A phenylalanine, set on a helix near several leucines, marks this site on the Clp R domain of the chaperone ClpB from Chlamydia trachomatis. Our binder is a nanobody. Every structure and outcome here is computed rather than measured.

Target sequence: MEKFSDAVSEALEKAFELAKNSKHSYVTENHLLKSLLQNPGSLFCLVIKDVHGNLGLLTSAVDDALRREPTVVEGTAVASPSPSLQQLLLNAHQEARSMGDEYLSGDHLLLAFWRSTKEPFASWRKTVKTTSEALKELITKLRQG

Starting nanobody: EVQLVESGGGLVQPGGSLRLSCAASGFTFSLHSMGWFRQAPGQEREFVALIDSLIGLTDYEDSAKGRFTISRDNAKNTVYLQMNSLKPEDTGVYFCAANRKGGREVSDYDYWGQGTQVTVSS

Numbering is sequential along each chain, not by an antibody scheme. Initially, the binder's CDR2 residues L54, I55 and L57 cover a hydrophobic patch including target L12, F16, L89 and L90. In CDR3, R100, K101 and D108 form salt bridges with target E13, D6 and K3, respectively. Edits are made to the reference, the best nanobody so far.

Problem: What does S33A+L54I+K101S do to the starting nanobody?

Solution: The modelled interface deteriorates. I54 adds target P81, but S101 loses lysine's bridge to target D6, and I55 and L57 leave target L90. Position 33 has no steady contact either way. The losses may outweigh the gain.

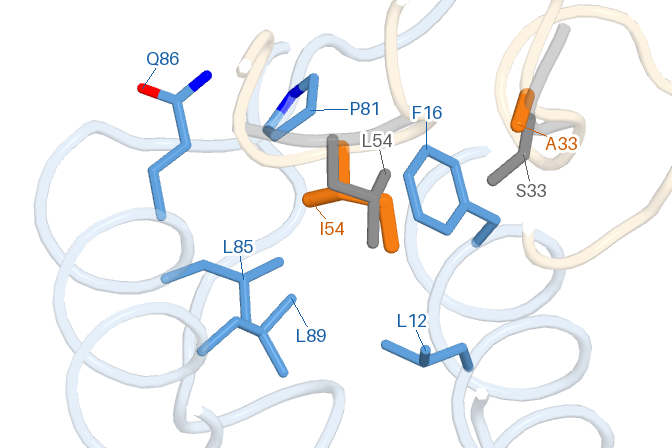
L54I and S33A near target L12, F16, P81 and L89, with old side chains gray, new ones orange and target residues blue. Here and below, any dashes link polar atoms that lie close in one sampled model; the text follows the consensus of the predictions, so the two can differ.

Problem: How does L31V+D52V+L54F+I55L fare?

Solution: It ties with the reference in silico, so we keep the start. V31 retains leucine's partners, V52 adds target F4, F54 trades target F16 for P81, and L55 releases target Q86. These exchanges seem to balance.

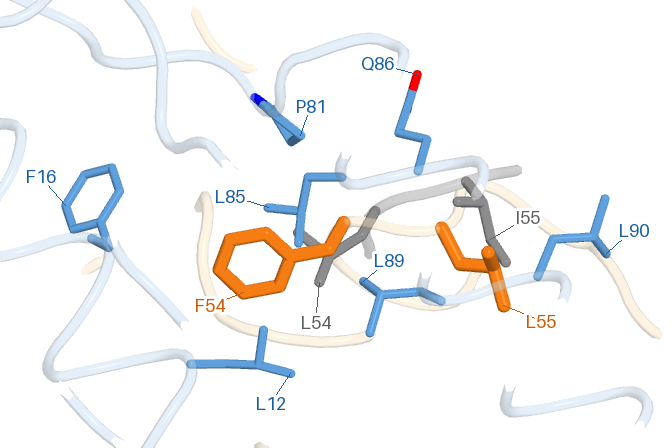
L54F and I55L with target L12, F16, P81, L89 and L90.

Problem: What about S53Q+K101S?

Solution: This design underperforms badly in silico. S53 had no steady partner, while K101 held target F4, D6 and S9. Losing lysine's grip may matter, but the binder cannot be placed reliably, so we have no new contacts to read.

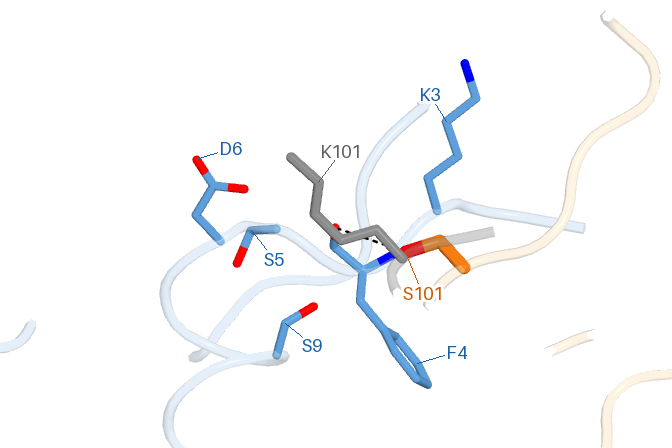
K101S with target F4, D6 and S9.

Problem: What follows from D52N+L54I?

Solution: The modelled interface improves slightly, giving a new reference. N52 stays against target M1. I54 keeps leucine's contacts and adds packing with target P81, L85 and Q86. Isoleucine branches nearer the backbone and may fit better, though removing the charge at 52 could also contribute.

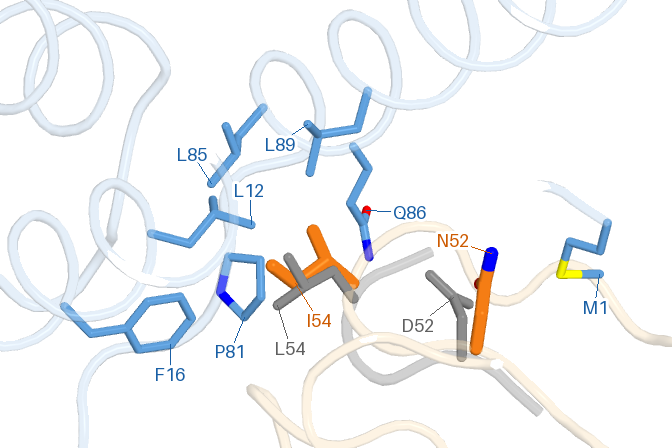
L54I and D52N with target M1, P81, L85 and Q86.

Problem: Where does S30L+H32F+S53Q+K101S take us?

Solution: The modelled interface holds level, and the reference stays. L30 adds target F16, Q53 settles against target F4, and F32 finds no steady partner. Perhaps offsetting the gains, S101 loses target D6 and S9, and I54 loses target L85 and Q86.

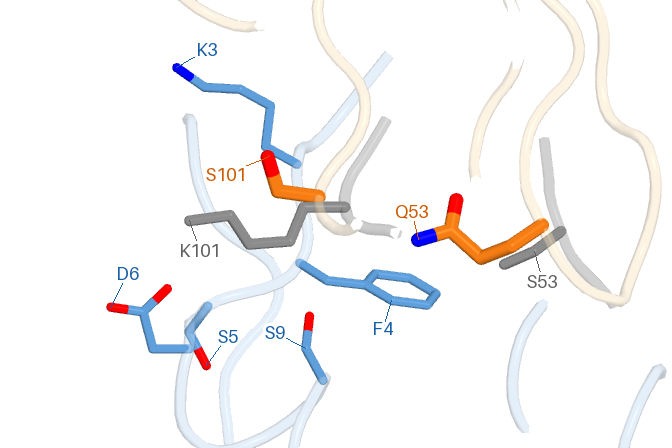
K101S and S53Q with target F4, D6 and S9.

Problem: And S30D+K101S?

Solution: The modelled interface deteriorates sharply. Position 30 moves from target P81 to F16, and the bridge from 101 to target D6 disappears. A carboxylate beside a nonpolar ring is plausibly costly, although this pair does not isolate it.

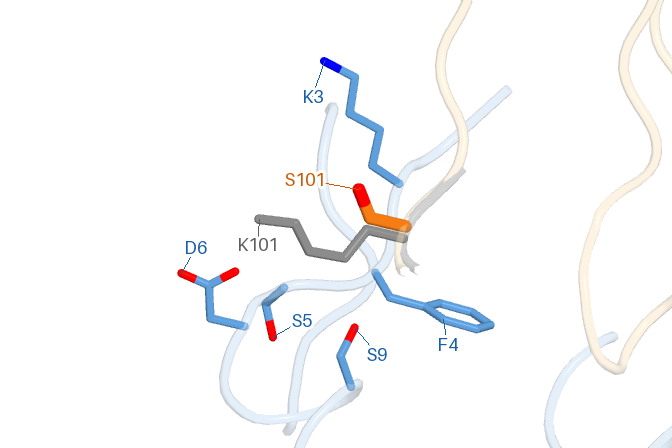
K101S beside target F4, D6 and S9.

Problem: What do you expect from S30D+I54L+N99D?

Solution: It underperforms by a wide margin in silico. D30 again meets target F16, L54 gives up packing with target L85 and Q86, and position 99 still lacks steady contact. Suspicion of D30 grows, but the other edits may share the cost.

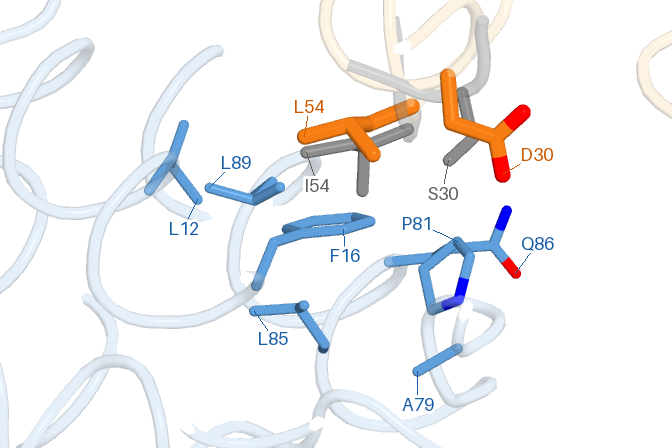
I54L and S30D with target F16, P81, L85 and Q86.

Problem: What does S53Q+K101S do now that N52 and I54 are present?

Solution: Performance in silico barely changes, and the reference stands. S101 loses the salt bridge but keeps a backbone hydrogen bond to target F4, which Q53 now rests against. N52 gains a hydrogen bond to target H93. The pair's earlier penalty evidently depends on the surrounding sequence.

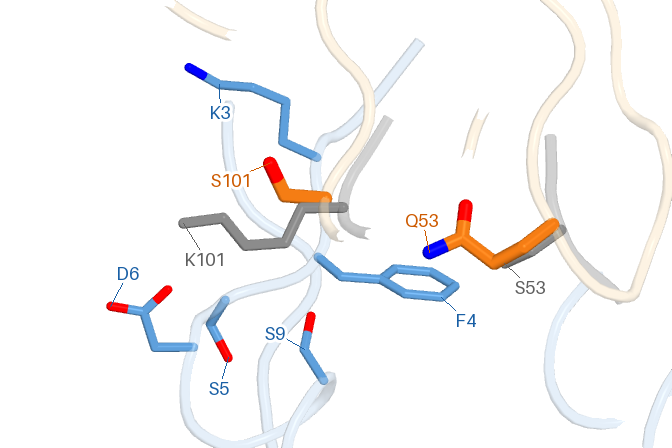
K101S and S53Q near target F4 and D6.

Problem: How does S30L+S53Q+N99S+K101S compare?

Solution: It outperforms the reference in silico and replaces it. L30 spans target F16 and P81, where serine reached only P81. Q53 lies against target F4, S101 keeps its backbone bond, and N52 and R100 gain hydrogen bonds to target H93 and S9. Similar designs without N99S only tied, so S99 may help shape the loop. It has no steady target contact, however, and is never tested alone.

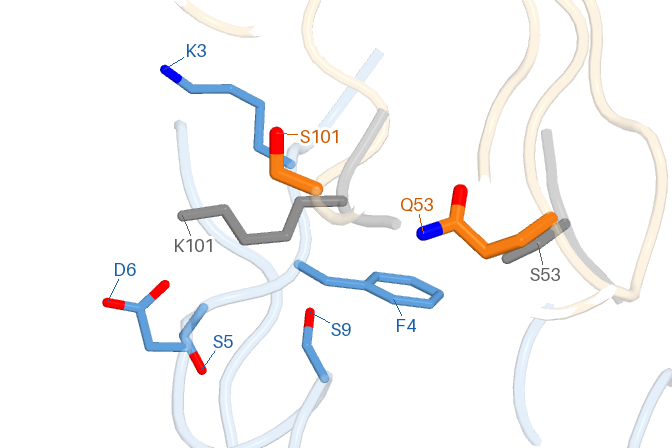
K101S and S53Q with target F4, D6 and S9.

Problem: One of those similar designs, made just beforehand on the D52N+L54I reference, is S30L+S33A+S53Q+K101S. What happens there?

Solution: It draws level in silico and is not kept. L30 gains target F16 and Q53 gains target F4, while S101 loses target D6 and S9, and A33 makes no steady contact. The edited positions touch the same partners as in the N99S design, so their contacts do not explain the difference.

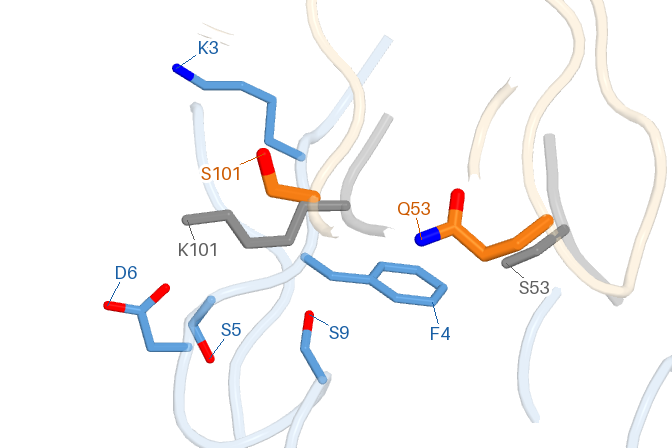
K101S and S53Q beside target F4, D6 and S9.

Problem: Starting from the reference that carries N99S, what does H32F+S33A+S107K+Y109F do?

Solution: The modelled interface deteriorates. None of these positions steadily touches the target, before or after. Elsewhere, I55 gains target Q86 and L90, but N52 loses its bond to target H93, and L50 and L57 leave target M1. The effect is presumably indirect.

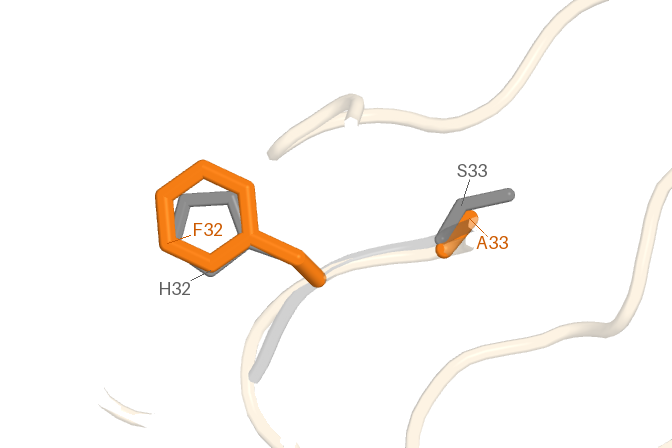
H32F and S33A, with no target residue close enough to draw.

Problem: What about R104S+S107K+Y109F?

Solution: The design matches the reference in silico and is set aside. The edited positions remain without steady partners, while R100 exchanges its backbone hydrogen bond with target S9 for a salt bridge to target D6.

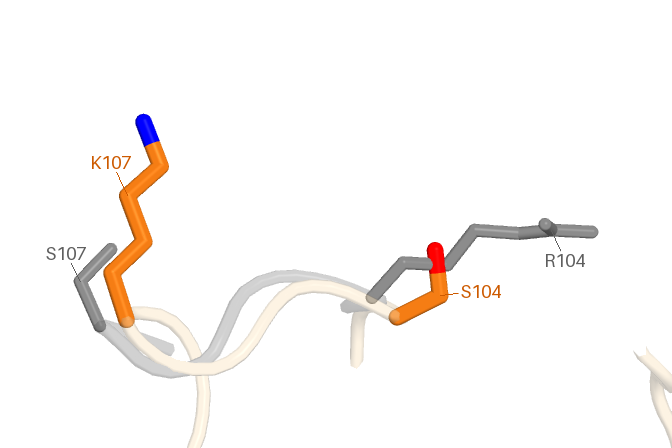
R104S and S107K, with no target residue near enough to show.

Problem: How does the interface respond to R100Q+S101M?

Solution: In the model, it deteriorates greatly. Neutral Q100 contacts target F4 and S9 but loses the bridge to target E13. M101 reaches target M1, F4 and H93 but loses the backbone bond, and the binder shifts. Extra packing apparently cannot replace those polar anchors.

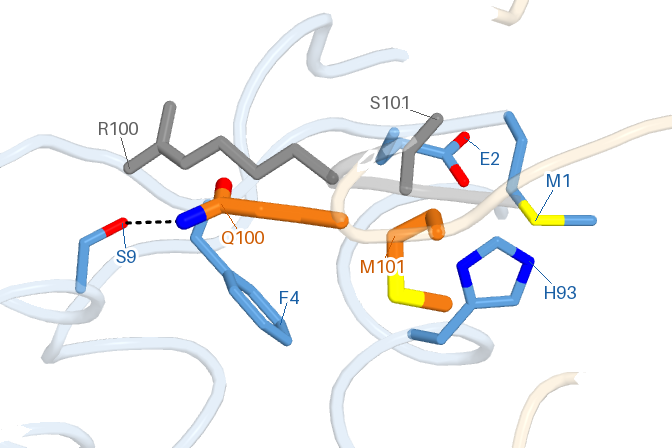
S101M and R100Q with target M1, F4, S9 and H93, the old binder laid onto the new pose.

Problem: What comes of S33A+S107K+D110I?

Solution: It slightly outperforms the reference in silico and is carried forward. None of these positions has a steady target contact in either design, so contacts do not explain the gain.

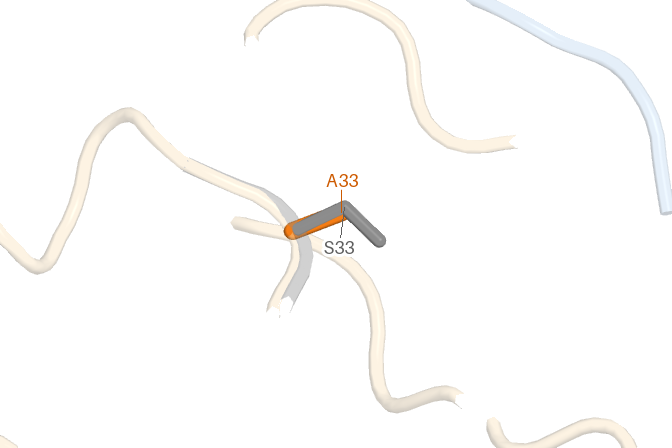
S33A, with no target residue close enough to draw.

Problem: What would you predict for I54N+T58F+R100H+D108Q?

Solution: It underperforms severely in silico, and no reliable placement emerges. I54 had covered target L12, F16, P81 and L89, T58 had grazed target M1, and R100 and D108 had bridged target E13 and K3. A polar amide in the hydrophobic patch and the removal of two charges are plausible causes that we cannot separate.

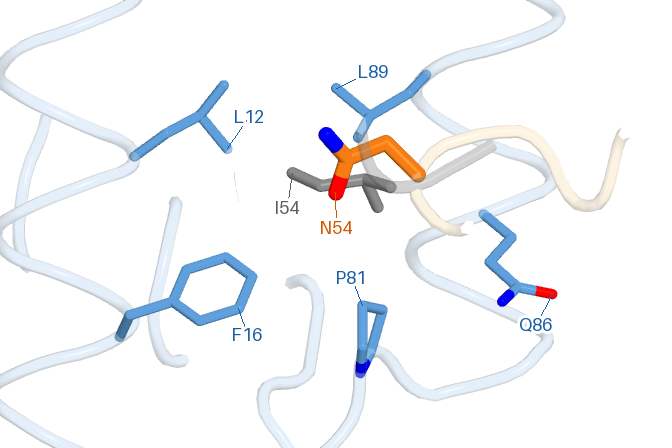
I54N with target L12, F16, P81 and L89.

Problem: How does I55Y+T58I+G103D fare?

Solution: The modelled interface deteriorates steeply. Y55 keeps target L89 and L90 and adds M1 and F4, while I58 and D103 make little or no contact. The binder shifts, with L50 and N52 losing target M1. Tyrosine may be too bulky here, though it is not tested alone.

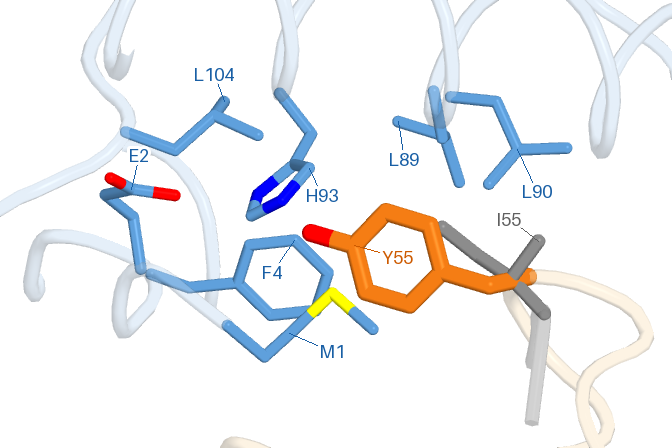
I55Y with target M1, F4, L89 and L90.

The best design overall carries S30L+S33A+D52N+S53Q+L54I+N99S+K101S+S107K+D110I. It far outperforms the start in silico, and its interface is predicted with confidence.

Final nanobody: EVQLVESGGGLVQPGGSLRLSCAASGFTFLLHAMGWFRQAPGQEREFVALINQIIGLTDYEDSAKGRFTISRDNAKNTVYLQMNSLKPEDTGVYFCAASRSGGREVKDYIYWGQGTQVTVSS

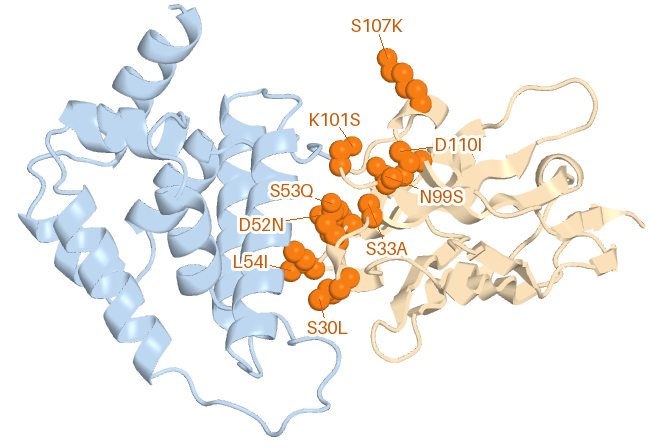
The final complex, with the target pale blue, the binder pale orange and side chains that differ from the start as orange spheres.

So what does this target want? The predictions favor aliphatic side chains over its hydrophobic patch: binder L30, L31 and I54 around target F16, and I55 and L57 along target L89, L90 and H93. Nearby, binder L50 rests on target M1, while the amides N52 and Q53 meet target H93 and F4.

They also favor complementary charges, with binder R100 facing target E13 and binder D108 facing target K3. Position 101 bonds to target F4 through its backbone, and serine suffices in a suitable background. Judging from combined edits only, the predictions argue against aspartate at 30, a polar residue at 54, tyrosine at 55, and giving up the charge at 100.